Biochemist: The target is toxin CcdB from Rhodobacterales.

Target sequence: MQKFDVFKIGADLYLVVQAQHLLDLNTVVLVPILPSDALPPLRPLTIDIQIEGDPYRIRAHMPLTVDAQLLRHLKPVHQLSPEEGQNVMDGLNTILWGL

Starting minibinder: MSRKERIRAKLALYLRLVEEWRQQAIKFFDDLKATVKEHEGDGAEGLRNQAKVDADKEAILREIEAQRQYLEREAERLLAEAEEEERRGGGHHH

The predicted pose of the binder on its target:
């Protein structure tokens, strides 16, 4: 499992934005990737990408924290480029400034 | 638009975003639990991992609820400040 891997879980896609090992803890933070025609999120918190030619939007305002072991049976369906990944991280930092 | 109206509009927007986050979190963990059950079954280890999914779900839902409550408290504080400004004649600024 690598940073910026994309997993399909159910019908939805999720992007790994943080993966760390700390002693016996393995946690990952994921953000959803929804089709571009889904409900528009607040800009600039969306990053447009294409996966196999289909347009998607990354929902950086919906982080989910999960034990990485619970994903061990899944293979990633895609991985973002370093440039795309940096754009996602910039959106996440905007969210952390909050209200 | 008045300061109070801006505060209420931002609160409504952010509460909608928090609710969307909560709904997606529920969907994610429910789908993940089904995936764990499909791959690992309902033996002792499979049930333990399904319980870990539930625990992670409850933890994120508590975090999301804390954010919702924080937003509501901050909006209440800002509205009270705006009301105090109006009462003391803050509306005479040009």
């Amino acid at each position: 499992m690598q940073k910026f891997d994309v997993f399909k879980i159910g019908a939805d896609l999720y992007l790994v934005v943080q993966a760390q090992h700390l002693l016996d803890l393995n946690t990952v933070v994921l953000v959803p990737i929804l089709p571009s025609d889904a409900l528009p999120p607040l800009r600039p918190l969306t990053i447009d990408i294409q996966i196999e030619g289909d347009p998607y939007r990354i929902r950086a305002h919906m982080p989910l924290t999960v034990d990485a072991q619970l994903l061990r049976h899944l293979k990633p369906v895609h991985q973002l480029s370093p440039e795309e990944g940096q754009n996602v991280m910039d959106g996440l930092n905007t969210i952390l400034w909050g209200l | 638009m008045s300061r109070k109206e801006r505060i209420r509009a931002k609160l409504a927007l952010y509460l909608r975003l928090v609710e969307e986050w909560r709904q997606q979190a529920i969907k994610f963990f429910d789908d993940l639990k089904a995936t764990v059950k499909e791959h690992e079954g309902d033996g002792a280890e499979g049930l333990r991992n399904q319980a870990k999914v539930d625990a992670d779900k409850e933890a994120i839902l508590r975090e999301i609820e804390a954010q919702r409550q924080y937003l509501e408290r901050e909006a209440e504080r800002l509205l009270a400040e705006a009301e105090e400004e109006e009462r003391r004649g803050g509306g005479h600024h040009h």

Structural biologist: All structures and binding outcomes here are predicted, not measured.

Biochemist: The starting binder is our template. What does Ala25Ile do?

Structural biologist: Ala25, on binder helix 1, grazes target Leu64. Predicted affinity falls sharply. Isoleucine packs against Leu64, but binder Gln24 loses its hydrogen bond to target Asp12, and binder Leu17 leaves target Leu42. The extra bulk probably displaces the helix.

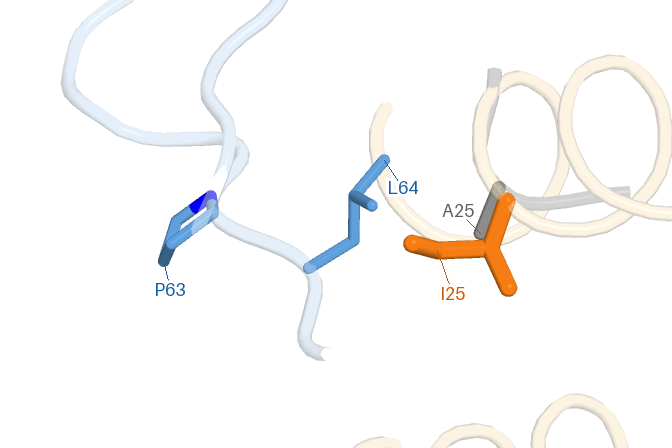
Ala25Ile beside target Pro63 and Leu64, with the old side chain gray, the new orange and target residues blue. The close-ups each come from a single predicted structure, whose polar contacts are dashed; the text follows the consensus of the predictions, so the two can differ.

Biochemist: And Lys52Arg, on helix 2?

Structural biologist: Lys52 rests against target Leu70. Predicted affinity holds level. Arginine keeps that contact and adds a salt bridge to target Asp67, perhaps too exposed to matter. The template keeps lysine.

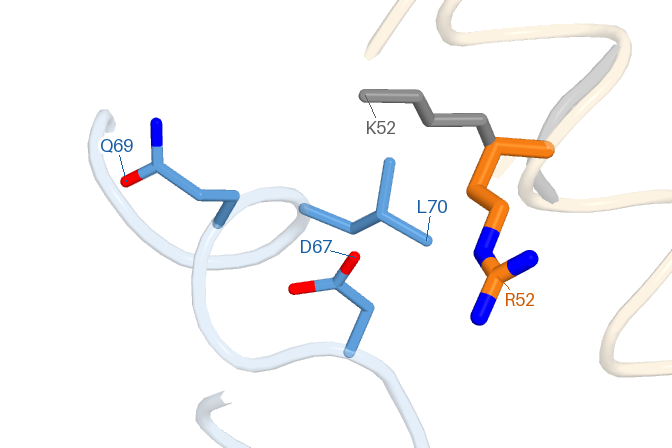
Lys52Arg near target Asp67, Gln69 and Leu70.

Biochemist: What about Phe28Tyr + Leu32Phe + Asp56Thr?

Structural biologist: Phe28 nestles among target Ile9, Tyr14, Leu30, Leu64 and Val66. Binder Leu32 meets target Leu71, and Asp56 hydrogen-bonds to target Asp67's backbone. This candidate underperforms badly in silico. No reliable binding arrangement emerges; crowding of the hydrophobic patch is plausible, but the swaps aren't separated here.

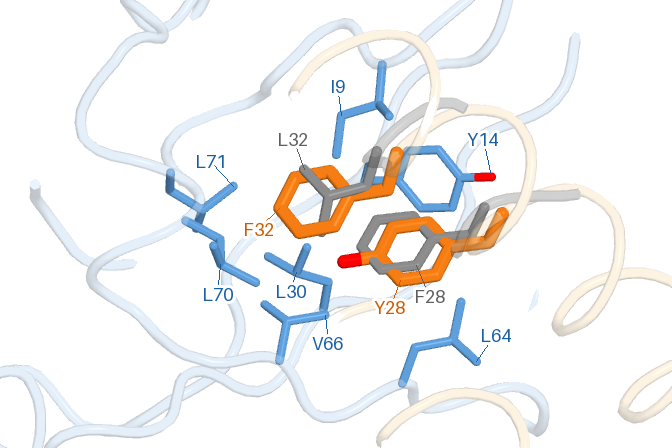
Phe28Tyr + Leu32Phe among target Ile9, Tyr14, Leu30, Leu64, Val66 and Leu71.

Biochemist: Leu17Asn + Ala25Leu + Tyr70Arg?

Structural biologist: Leu17 contacts target Leu42 and His61, Ala25 grazes target Leu64, and Tyr70 has no lasting partner. Predicted affinity falls steeply. Neither Asn17 nor Arg70 engages. Leu25 meets Leu64, while binder Trp21 and Gln24 lose hydrogen bonds to target Pro63 and Asp12. Bulk at 25 may again contribute.

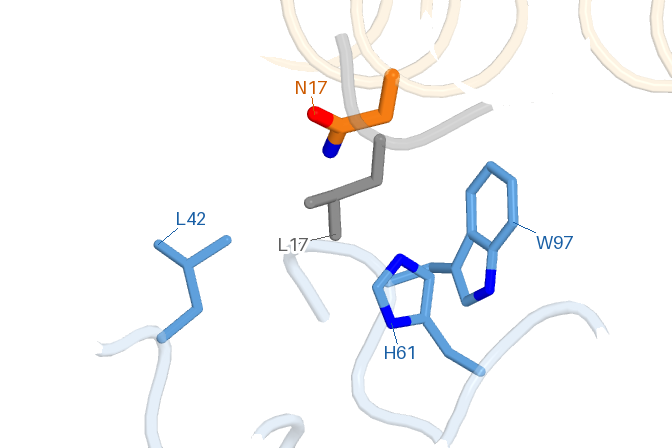
Leu17Asn near target Leu42, His61 and Trp97.

Biochemist: How does Glu84Arg fare?

Structural biologist: Glu84, on helix 2, lies outside the interface. Predicted affinity is essentially unchanged. Arginine finds no partner either. Binder Glu45 loses its salt bridge to target Arg72, suggesting that pairing is dispensable.

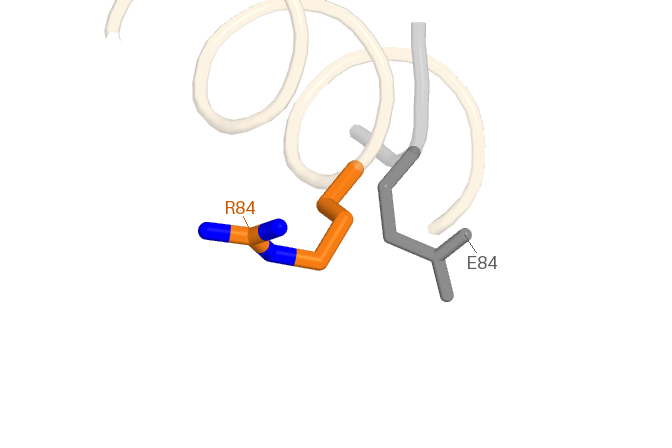
Glu84Arg, with no target residue close enough to draw.

Biochemist: And Phe28Asp?

Structural biologist: Phe28 fills the hydrophobic patch around target Leu30 and Val66. Predicted affinity falls drastically, and no dependable complex emerges. Replacing the ring with a charge likely sacrifices packing and makes burial costly.

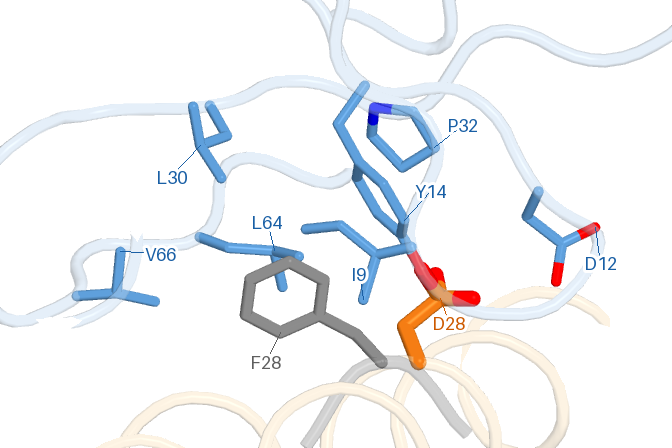
Phe28Asp amid target Ile9, Tyr14, Leu30, Leu64 and Val66.

Biochemist: Arg8Glu + Asn49Glu + Asp56Met?

Structural biologist: Arg8 has no stable contact, Asn49 touches target Leu70, and Asp56 bonds to target Asp67's backbone. The candidate ties in silico and isn't kept. Glu8 stays free, Glu49 pairs with target Arg72, and Met56 lies against target Val66 and Asp67. Losses elsewhere, including binder Phe29's contact with Val66, may offset these gains.

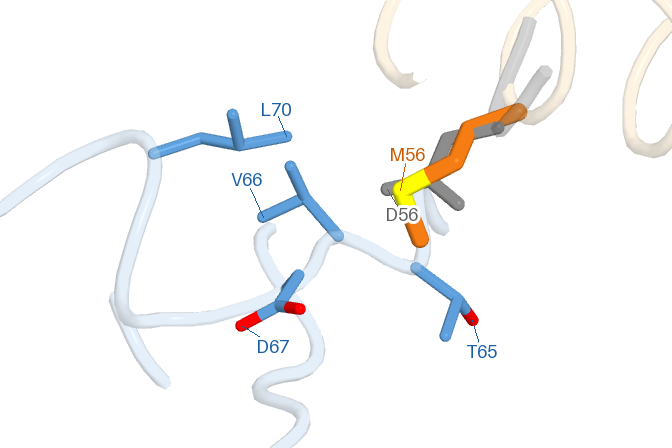
Asp56Met beside target Thr65, Val66, Asp67 and Leu70.

Biochemist: What happens with His39Tyr + Val53Tyr + Leu71Gly?

Structural biologist: The originals touch target His73, Leu70 and Leu99, respectively. Predicted affinity falls. Tyr39 retains its partner, Tyr53 only skims its own, and Gly71 loses contact. Poorer packing or glycine's loosening of helix 2 could be responsible.

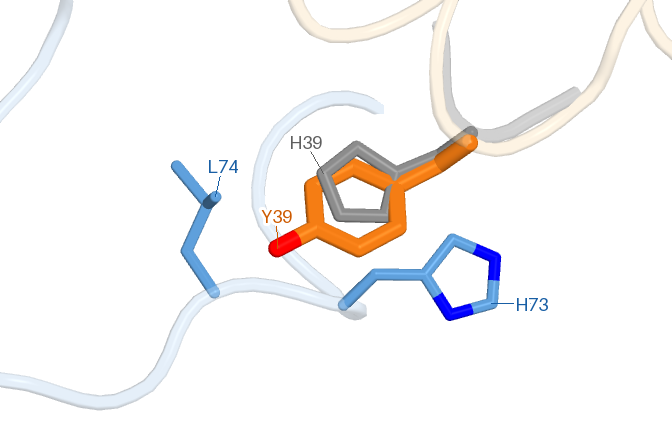
His39Tyr near target His73 and Leu74.

Biochemist: Trp21Gly?

Structural biologist: Trp21 covers target Met62 and Pro63 and hydrogen-bonds to the latter's backbone. The swap underperforms in silico. Glycine scarcely reaches Met62, so the ring's packing and hydrogen bond are probably missed.

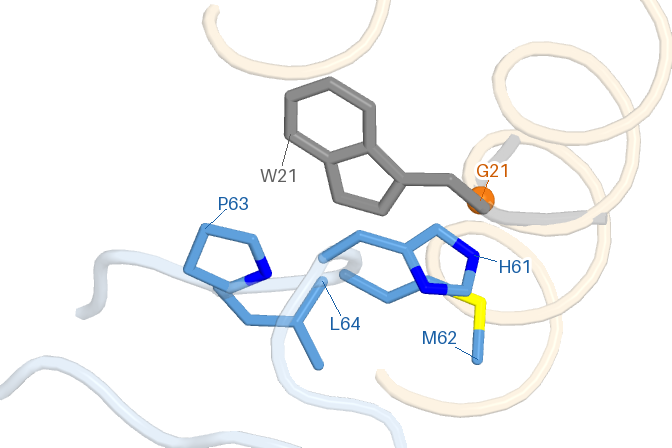
Trp21Gly beside target His61, Met62, Pro63 and Leu64.

Biochemist: How about Tyr14Ser + Gln24Phe + Val36Trp?

Structural biologist: Binder Tyr14 touches target Leu99. Gln24 hydrogen-bonds to target Asp12 and Tyr14 and contacts Pro32 and Met62; Val36 brushes target Leu70. Predicted affinity stays about the same, so the template stands. Ser14 disengages, Phe24 lies against target Pro32, Leu34 and Met62, and Trp36 reaches target Leu70, Arg72 and His73. New packing may balance lost polar contacts, including binder Glu40's with Arg72 and His73.

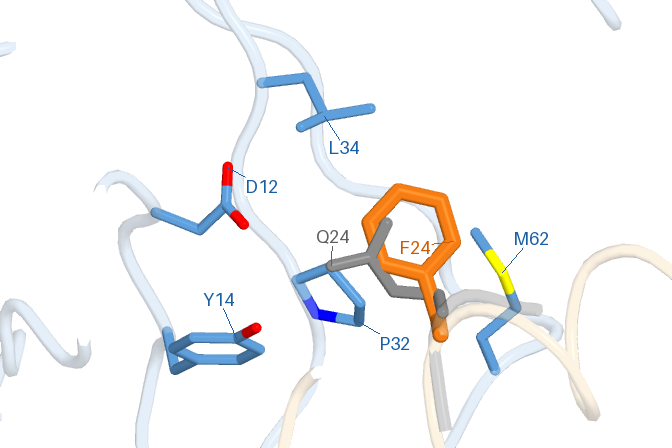
Gln24Phe among target Asp12, Tyr14, Pro32, Leu34 and Met62.

Biochemist: And Asp56Thr alone?

Structural biologist: Asp56 has that backbone bond to target Asp67. In silico, the candidate matches the template without replacing it. Threonine merely grazes target Thr65, so the bond seems expendable. That points to Phe28Tyr, Leu32Phe or both in the earlier collapse.

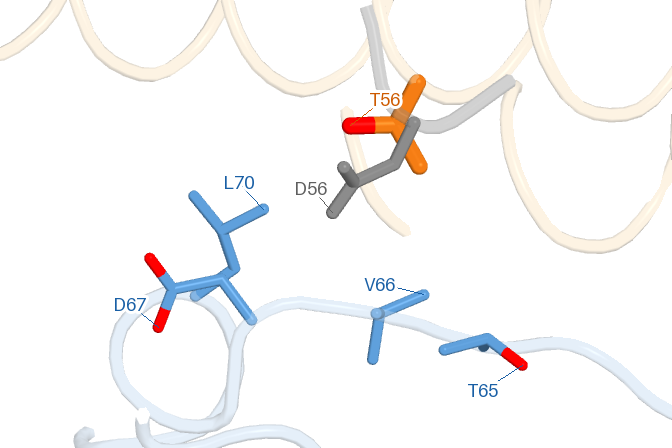
Asp56Thr near target Thr65, Val66 and Asp67.

Biochemist: What does Gln67Lys do?

Structural biologist: Gln67, on helix 2, has no consistent target contact. Predicted affinity rises, making this the template. Lysine lies against target Trp97; its long, positively tipped chain plausibly suits the aromatic ring. Binder Tyr14 also gains contact with target Gly98, and binder Glu20 forms a salt bridge with target Arg59.

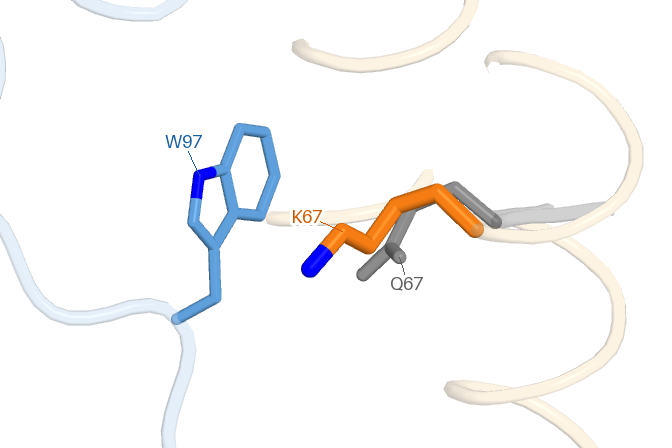
Gln67Lys beside target Trp97.

Biochemist: Tyr14Val + Glu20Tyr + His39Leu?

Structural biologist: Binder Tyr14 now spans target Trp97, Gly98 and Leu99, bonding to Gly98's backbone. Glu20 pairs with target Arg59, and His39 touches target His73. This combination underperforms in silico. Val14 loses contact, Tyr20 trades the salt bridge for target Leu39 and Met62, and binder Leu39 only brushes target His73 and Leu74. Any of these losses could matter.

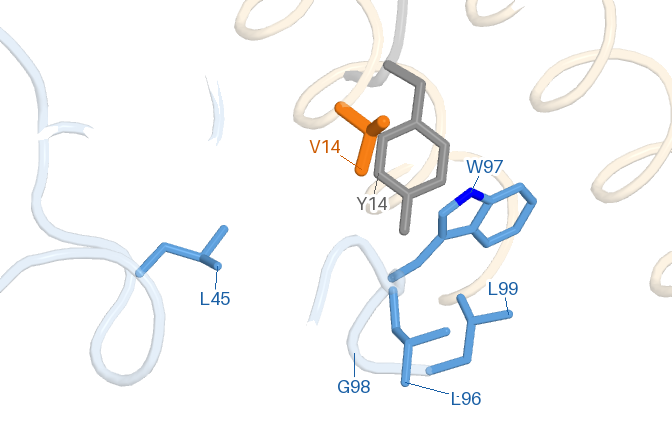
Tyr14Val near target Trp97, Gly98 and Leu99.

Biochemist: And Ala25Val + Val53Ala + Glu74Val?

Structural biologist: Ala25 skims target Leu64, while Val53 and Glu74 contact target Leu70 and Leu99. Predicted affinity falls. Val25 presses against Leu64, Ala53 hardly reaches Leu70, and binder Val74 and Lys10 both lose Leu99. Crowding at 25 fits again, though lost packing could also explain it.

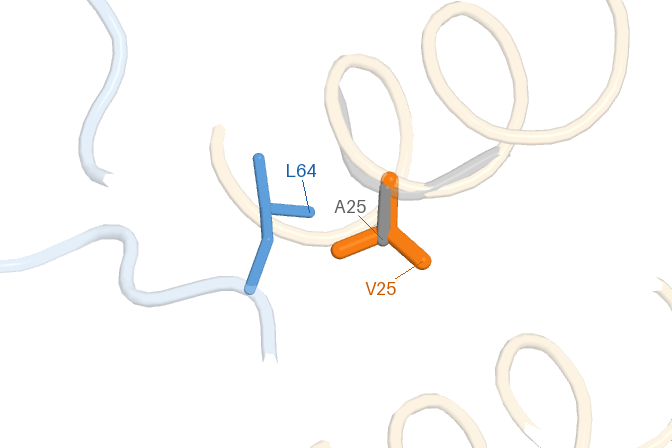
Ala25Val beside target Leu64.

Biochemist: What about Tyr14Asn + Asp56Leu + Ile60Gln?

Structural biologist: Binder Tyr14 holds the target's Trp97–Leu99 tail, Asp56 bonds to target Asp67, and Ile60 touches target Leu64. There is no clear change in predicted affinity, and the template stays. Asn14 just brushes the tail, Leu56 meets target Val66, and Gln60 keeps Leu64 while hydrogen-bonding to target Thr65's backbone. Gains and losses may cancel.

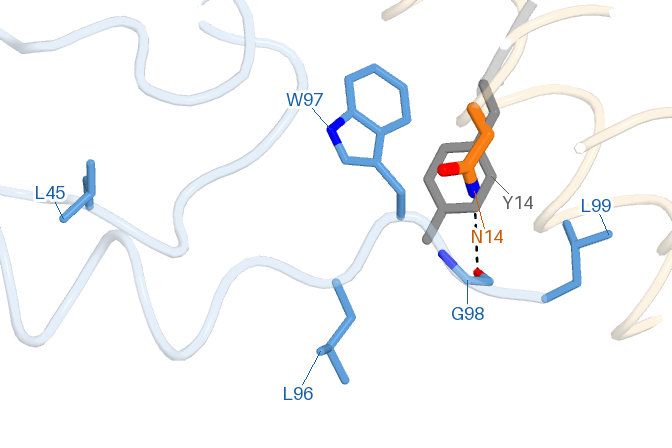
Tyr14Asn near target Leu96, Trp97, Gly98 and Leu99.

Biochemist: And Leu17Ala + Asp56Leu + Ile60Gln?

Structural biologist: Leu17 now contacts target Leu45, His61 and Trp97; Asp56 and Ile60 meet target Asp67 and Leu64. This candidate outperforms the template in silico and replaces it. Ala17 retains His61 and Trp97, binder Tyr14 picks up Leu45, and Leu56 makes only glancing contacts. Gln60 hydrogen-bonds to the backbones of target Pro63 and Thr65. Its amide plausibly suits that exposed backbone, with the benefit showing when binder Tyr14 remains, but no swap is isolated.

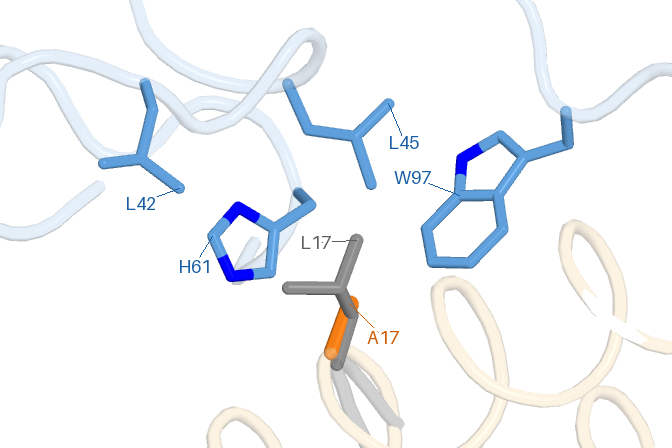
Leu17Ala near target Leu42, Leu45, His61 and Trp97.

Biochemist: Which design is best overall?

Structural biologist: That one, carrying Leu17Ala + Asp56Leu + Ile60Gln + Gln67Lys. It far outperforms the start in silico, with a confidently modelled interface.

Final sequence: MSRKERIRAKLALYLRAVEEWRQQAIKFFDDLKATVKEHEGDGAEGLRNQAKVDALKEAQLREIEAKRQYLEREAERLLAEAEEEERRGGGHHH

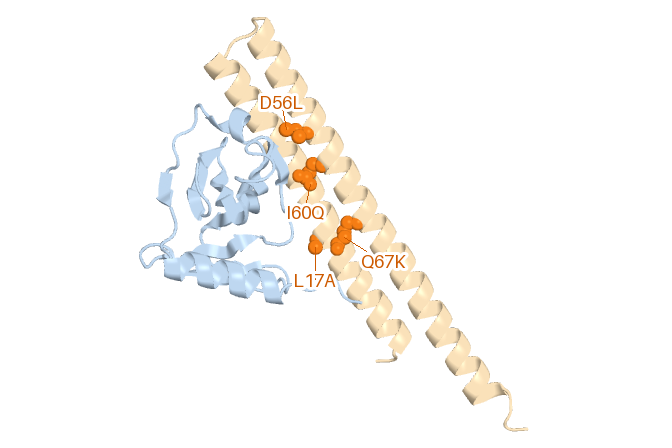
The final complex, with the target pale blue, the binder pale orange and changed side chains as orange spheres.

Biochemist: What does this target want from a binder?

Structural biologist: On helix 1, the predictions favor Phe28 in the hydrophobic patch, Trp21 over target Met62 and Pro63, and a small alanine at 25. On helix 2, they favor Lys67 against target Trp97. Combined swaps more tentatively support binder Tyr14 along the target's tail, a small Ala17, and Gln60's amide facing target backbone. Position 56 is tolerant, and extra salt bridges to target Asp67 bring no evident predicted gain. The predictions argue against bulk at 25, negative charge at 28, and stripping the ring from 21.